# Designing an antibody Fv against Streptomyces holo-ACP synthase

This site on holo-ACP synthase mixes arginines and glutamates with prolines, leucines and aromatic rings. A binder has to cover the greasy parts without stranding the charges beside them.

Target: MTQPLIGVDVVPLSRVRELTAPGAGPLLGRYLSAAELIASRTPDGAADEAGIAGRLAAKEAVFKLFGAVRRPVPWRGIEVLRGPGGRPGVRLSGKGAELARHAGLGPIDVSISHDAGFAIAVAAASTSHDRTASAPPNGAASGRS

Starting Fv: VH: EVQLEQSGAELMKPGASVKISCKATGYTFTDYAMEWIKQRPGHSLEWIGEIYPENGAAYYNEKVKGKVTFTADASSNTAYMQLSSLTSEDSAVYYCARRQAGILYWGQGTTLTVSS VL: DIELTQSPATLSVTPGDSVSLSCRASQSVDTILHWYQQKSHESPRLLIKYATTLESGIPSRFSGSGSGTDFTLSINSVETEDFGVYFCQQSDLRTITFGGGTKLDIK

Predicted structure:
């Protein structure tokens, strides 16, 4: 049986201003893929701060689905781009795809909202892995996989 | 010109609490995170955490959980760090630093001495 | 967390010597690495930003190079005012990390 997983994250727009400040181009490119950088511009060529905040929140929400405690976030390996109908979609590559496969995840859905100077993202997927907190033969512990 | 002016040196007894201030001038206080860094004699710099003055959101290094509390007062352009239950291991220079584009711009430091 | 390892821990030189200080990251930080100088009883001062860009007002004898995991700060013809401790720093959205420092001493 599959089990549902949910990840949630909140990113303040003020954090994004650091990434889009003059001279911060190398910093932003650490977190966004080339496709995401292109998608994160307003029609007049300026940085879309709200869109960037939403993408960062979504990437962190997706990362929480992996259960990869103390692993680095594979920022560019978790791409958030417009899918059909303009909805946000998740594309995994490299370490992002590897972690999702290890966690047994099915398709990942995300939803993003903005209000009051924040972006919030929810990520959801099903896992085939057992999430029970039952005691294993050698002791009681909640497992992550 | 950007300046971070920290409160003066503190001599404290074990078990007390202290509040160190960092007053910002020369920039829009609410646009940037304020970082706090500890440096004990003979040790490297240790990141304590940060506060976002716009909304008061604070994030702490796991190693200092429960020891420190950050606050910010946008009306006075001042960030604060409170340390509780002081021990001799808290004796250090404490820096505030404005973070801009991943780069740190440092205050002058506040020396805290905890002794019996 | 991303760890930064600096070497050597101490480097003793004569004024006029040229030196290189190393900073190695546990994972790629692209070019997002900054160098600071800290003299005795002073706060750190920014020297190099984004691996290679010299901060305004810093003497041109300082330079930085590297990307990914291996970074170098170079000082051509060390002057007596250059003695002190040098730190590398990175930040990501989750943490800020410093190297352990390299102390530049007079020989």

Every structure and binding outcome here is a computational prediction, not an assay result. H: and L: mark the antibody's heavy and light chains, each numbered sequentially, and unprefixed residues belong to the target. Each variant is made from, and compared with, the template, meaning the best design so far.

## Variant 1

H:Asn55Ser shortens a CDR-H2 residue that rests against Phe118. The prediction classes it as affinity-reducing. No reliable pose emerges, so lost reach is only a possible explanation.

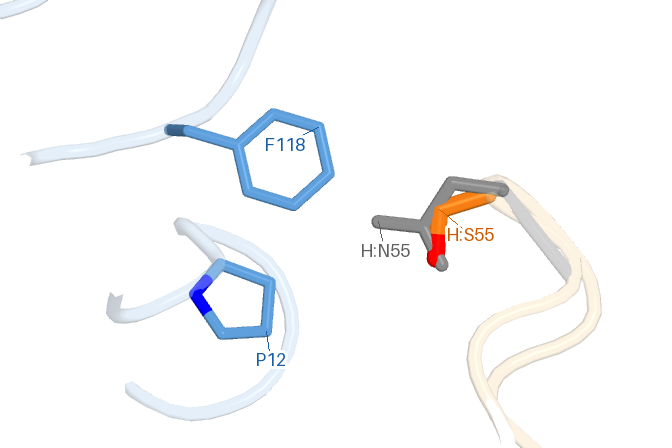
H:Asn55Ser overlaid on the template's pose near Pro12 and Phe118, with the old side chain gray, the new one orange and target residues blue. Dashes in these pictures mark polar contacts in a single prediction; a bond that most other predictions lack is treated as absent in the text.

## Variant 2

L:Leu93Phe changes a CDR-L3 residue nestled among Arg15, Tyr31, Leu56 and Trp75, with a backbone hydrogen bond to Tyr31. Predicted binding is stronger, and this becomes the template. The ring keeps those contacts and reaches Val11 and Leu19, while its backbone also bonds to Arg15. It probably fills this largely hydrophobic pocket more completely.

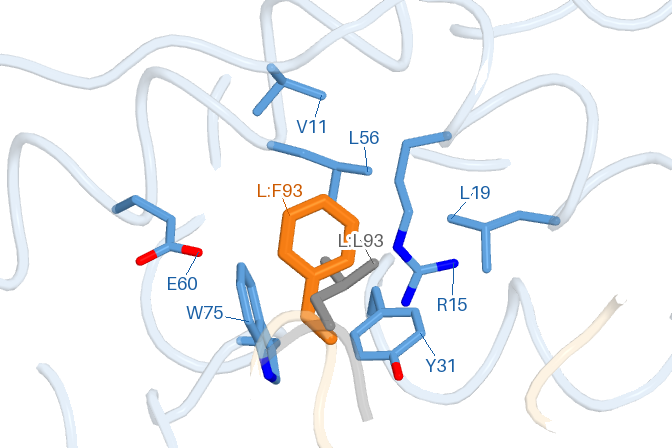
L:Leu93Phe among Val11, Arg15, Leu19, Tyr31, Leu56 and Trp75.

## Variant 3

L:Tyr50Phe removes a hydroxyl from a CDR-L2 residue grazing Gly23, Ala24 and Leu27, while L:Phe93His replaces the pocket ring. Against the template, the pair is computed to be far worse and has no dependable pose. Polar histidine may suit the pocket poorly, though neither mutation is tested alone.

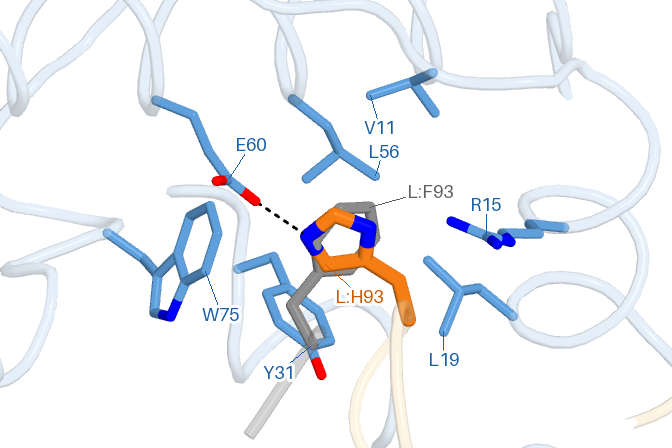
L:Phe93His with Val11, Arg15, Tyr31, Leu56 and Trp75.

## Variant 4

L:Phe93Ile puts a branched aliphatic residue into that same pocket. It comes out as strongly affinity-reducing in the model, which cannot place it with confidence. Since leucine is accommodated, shape probably matters as well as greasiness: isoleucine branches right beside the backbone.

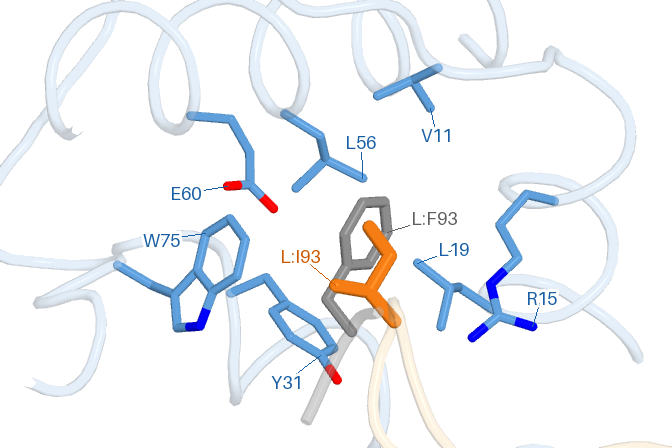
L:Phe93Ile with Val11, Arg15, Tyr31, Leu56 and Trp75.

## Variant 5

H:Glu54Trp replaces an acid that hydrogen-bonds to Ser14 and pairs with Arg17. H:Arg99Tyr replaces a base that pairs with Glu18 but lies against the like-charged Arg15. Binding is expected to be much weaker, and the pose is uncertain. Giving up both salt bridges is a plausible cause, as is the added bulk.

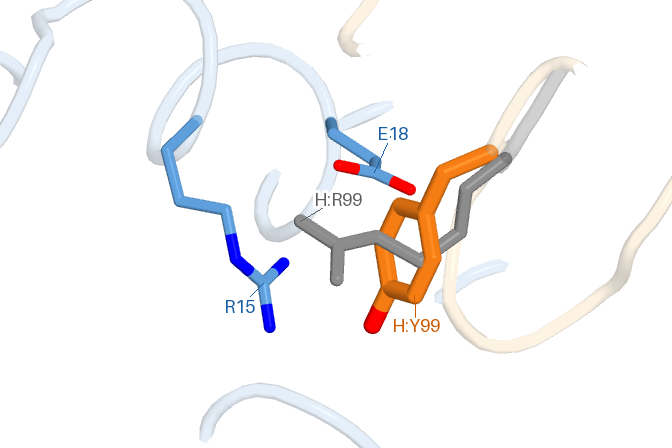
H:Arg99Tyr overlaid on the template's pose beside Arg15 and Glu18.

## Variant 6

L:Gln27Trp enlarges a CDR-L1 residue touching Pro72, and L:Ser91Tyr enlarges a CDR-L3 residue whose backbone bonds to Arg30. The pair is predicted to be far better than the template and takes its place. L:Trp27 spans Pro72, Pro74 and Lys95, and L:Tyr91 adds a backbone bond to Tyr31. Prolines stack well against aromatic rings, which may help, but the credit cannot be divided between the mutations.

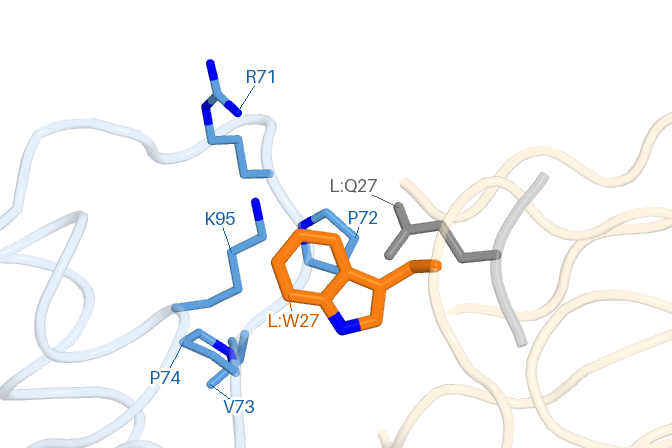
L:Gln27Trp beside Pro72, Pro74 and Lys95.

## Variant 7

L:Asp92Thr alters a CDR-L3 residue that only brushes Arg30, Tyr31 and Trp75. The modelled effect is strongly affinity-reducing. Threonine still skims Arg30 and Tyr31, so the contacts do not explain so large a drop.

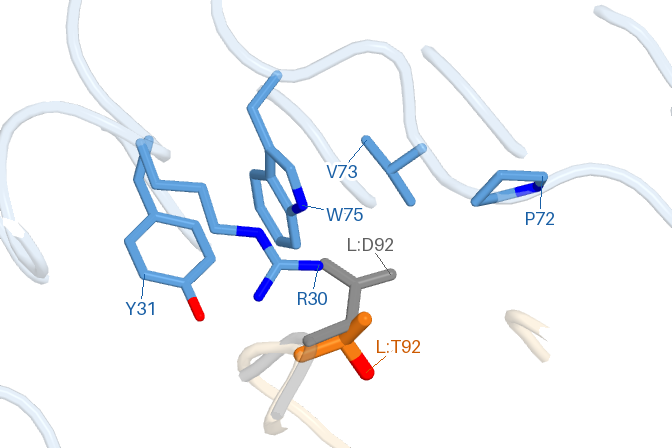
L:Asp92Thr near Arg30, Tyr31 and Trp75.

## Variant 8

L:Val29Arg replaces a CDR-L1 residue lying against Arg30, and L:Tyr91Leu replaces the residue backbone-bonded to Arg30 and Tyr31. Predicted binding is weaker. L:Arg29 pairs with Glu60 and touches Phe63 and Trp75, but L:Leu91 makes no lasting contact and L:Trp27 loses Lys95. The new salt bridge apparently fails to pay for the rearrangement.

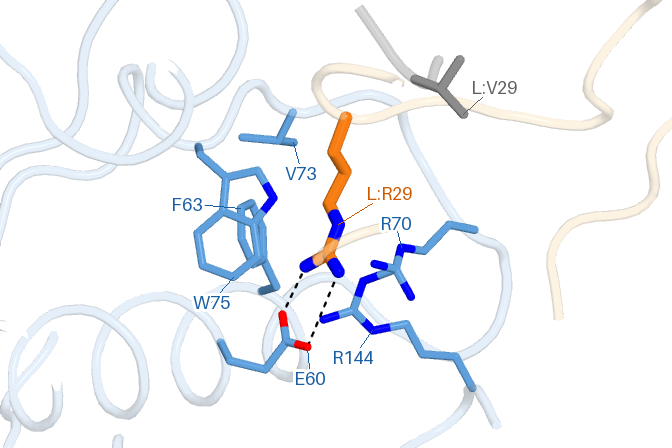
L:Val29Arg near Glu60, Phe63 and Trp75, with the old binder overlaid on the new pose.

## Variant 9

L:Asp92Ile makes the light contact with Arg30, Tyr31 and Trp75 a hydrophobic one. Relative to the template, the prediction is far worse, with no trustworthy pose. Perhaps aspartate shapes the loop, or its charge suits the arginine-rich surroundings.

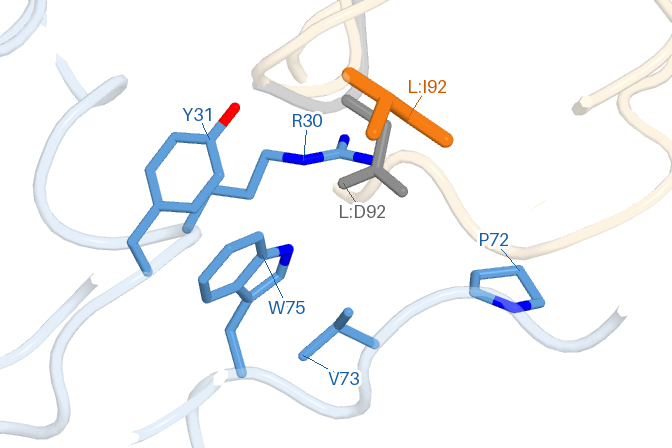
L:Asp92Ile near Arg30, Tyr31 and Trp75.

## Variant 10

L:Asp30Ala removes the acid paired with Arg76, and L:Tyr91Asn changes the residue whose backbone holds Arg30 and Tyr31. Together they are predicted to reduce affinity. Alanine loses steady contact with the target, and asparagine keeps only the Arg30 bond. Either loss could be responsible.

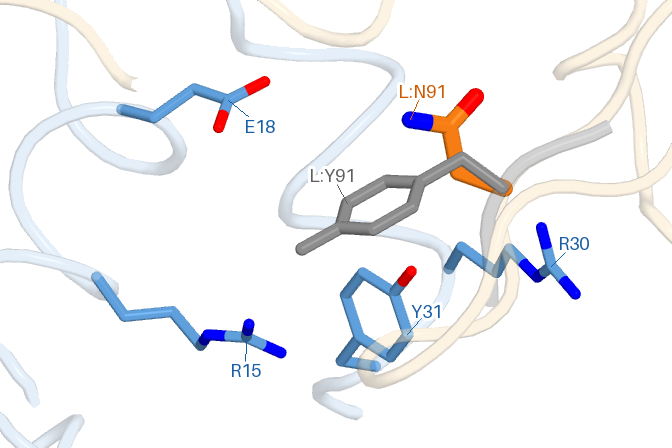
L:Tyr91Asn near Arg15, Glu18, Arg30 and Tyr31.

## Variant 11

H:Arg99Asn neutralizes the CDR-H3 residue that forms a salt bridge with Glu18 while sitting near Arg15. Computed binding is weaker. Asparagine hardly reaches Glu18, and the backbone bonds from H:Gly102 to Glu18 and from L:Tyr91 to Arg30 disappear. The salt bridge seems worth any repulsion from Arg15.

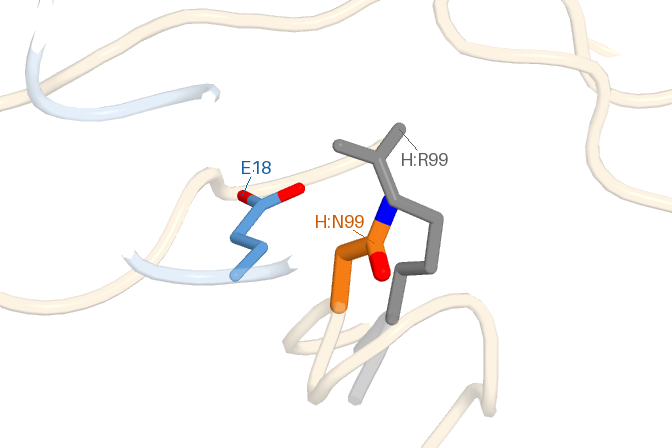
H:Arg99Asn beside Glu18.

## Variant 12

L:Tyr50Ser removes a ring that now leans on Pro26. The variant is predicted to be about equivalent, and the template stays. Serine makes no consistent contact, suggesting that the ring contributes little.

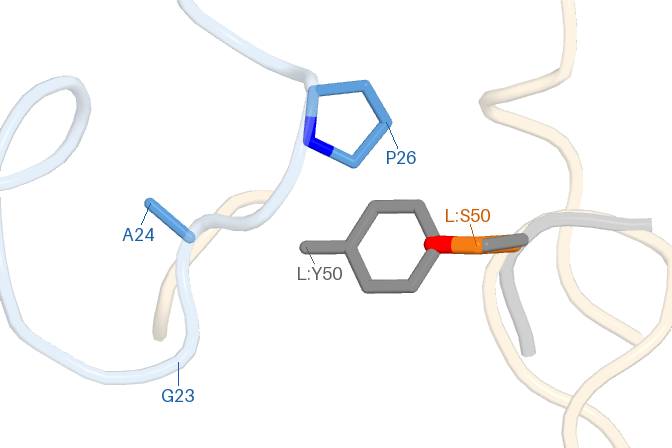
L:Tyr50Ser near Gly23, Ala24 and Pro26.

## Variant 13

H:Glu54Asp shortens the acid paired with Arg17. The model finds it roughly affinity-neutral, so it is not kept. Aspartate preserves the salt bridge, probably because the long, flexible arginine can meet either acid.

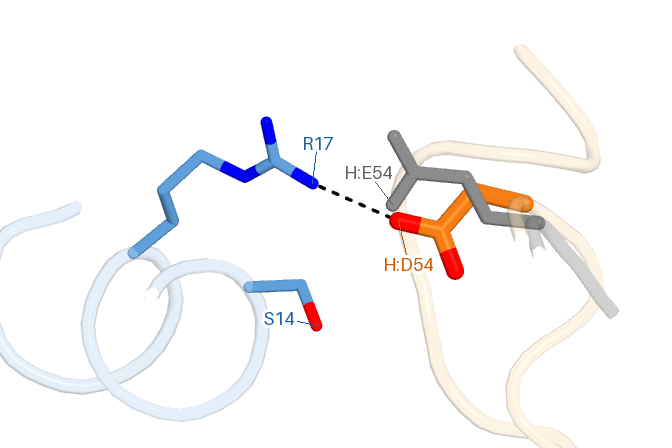
H:Glu54Asp with Ser14 and Arg17.

## Variant 14

L:Asp30Ser removes the partner of Arg76, while L:Ile32Tyr enlarges a residue covering Pro26, Leu27 and Arg30. Binding is expected to weaken. Serine holds no stable contact and tyrosine loses Pro26, although the heavy chain picks up Arg144. Both variants lacking L:Asp30 fare worse, which hints that its salt bridge matters, but each carries another mutation.

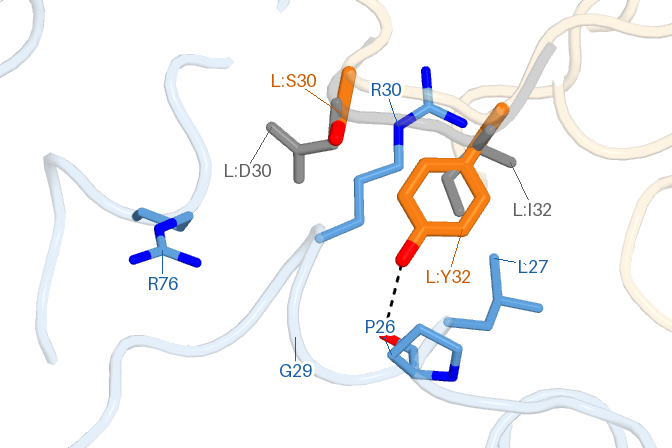
L:Asp30Ser and L:Ile32Tyr with Pro26, Leu27, Arg30 and Arg76.

## Variant 15

L:Arg94Tyr replaces a CDR-L3 residue that pairs with Glu60 and sits near the like-charged Arg15. The computed result is about level with the template, which is retained. Tyrosine hydrogen-bonds to Asp9 and Glu60 and contacts Arg15, Arg71 and Trp75. These gains may simply offset the lost salt bridge.

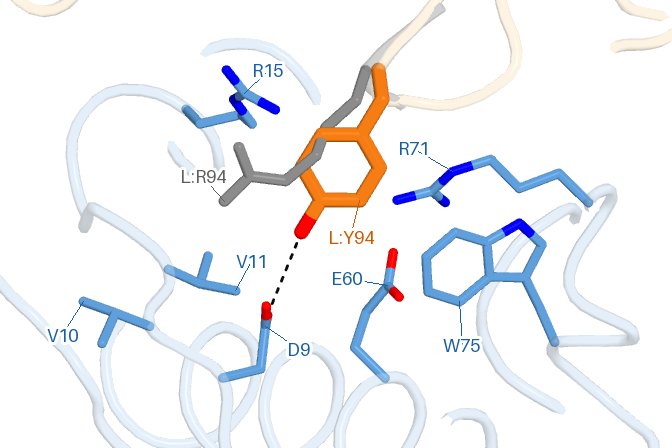
L:Arg94Tyr among Asp9, Arg15, Glu60, Arg71 and Trp75.

## Variant 16

L:Asp92Phe offers a ring where aspartate lightly meets Arg30, Tyr31 and Trp75. It is predicted to be strongly affinity-reducing, and no convincing pose results. Three differently shaped neutral replacements all do badly, pointing to something specific to aspartate that the contacts do not reveal.

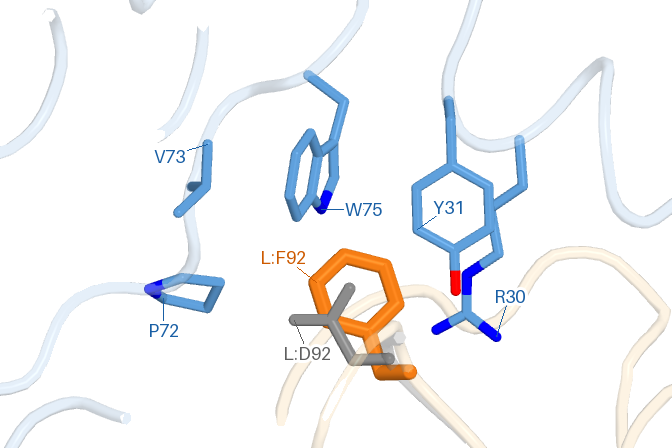
L:Asp92Phe near Arg30, Tyr31 and Trp75.

## Variant 17

H:Ala101Leu extends a CDR-H3 residue that touches Ala24 and bonds to Glu18 through its backbone. Predicted binding is stronger, making this the template. Leucine keeps that bond and lies across Glu18, Gly23 and Ala24. The extra coverage probably outweighs the backbone bonds lost at H:Gly102 and L:Tyr91.

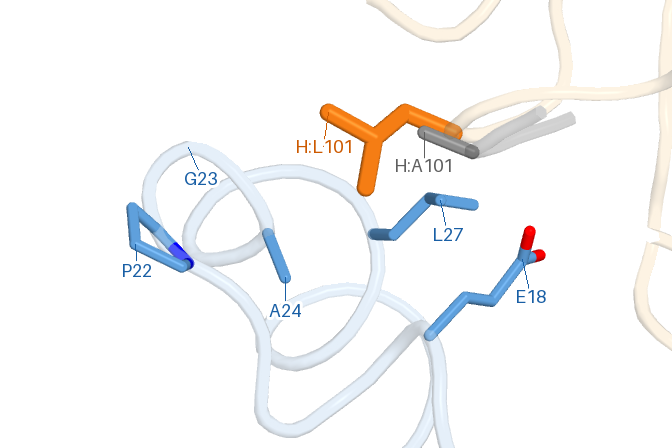
H:Ala101Leu with Glu18, Gly23, Ala24 and Leu27.

## What this target wants

The best design carries H:Ala101Leu, L:Gln27Trp, L:Ser91Tyr and L:Leu93Phe. It is predicted to bind far better than the starting Fv, with a confidently modelled interface.

Final Fv: VH: EVQLEQSGAELMKPGASVKISCKATGYTFTDYAMEWIKQRPGHSLEWIGEIYPENGAAYYNEKVKGKVTFTADASSNTAYMQLSSLTSEDSAVYYCARRQLGILYWGQGTTLTVSS VL: DIELTQSPATLSVTPGDSVSLSCRASWSVDTILHWYQQKSHESPRLLIKYATTLESGIPSRFSGSGSGTDFTLSINSVETEDFGVYFCQQYDFRTITFGGGTKLDIK

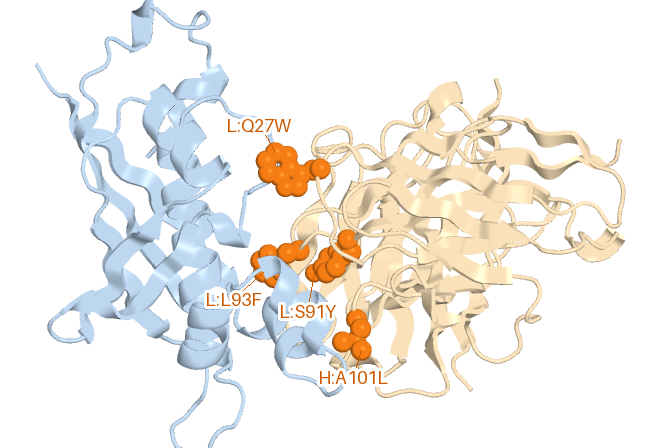
The final complex, with the target pale blue, the binder pale orange and the mutated side chains as orange spheres.

The predictions favor phenylalanine at L:93, in the pocket lined by Val11, Arg15, Tyr31, Leu56 and Trp75, and leucine at H:101, over Gly23 and Ala24. They also favor L:Trp27 against Pro72 and Pro74 together with L:Tyr91 by Leu27 and Arg30, a gain seen only as a pair.

Around these contacts, the models favor matched charges: H:Arg99 for Glu18, either acid at H:54 for Arg17 and, less certainly, L:Asp30 for Arg76. L:50 tolerates serine and L:94 tolerates tyrosine, with no clear predicted gain.

The changes they disfavor are isoleucine at L:93, serine at H:55, loss of the charge at H:99, and every tested replacement of L:Asp92, which matters far more than its faint contacts suggest.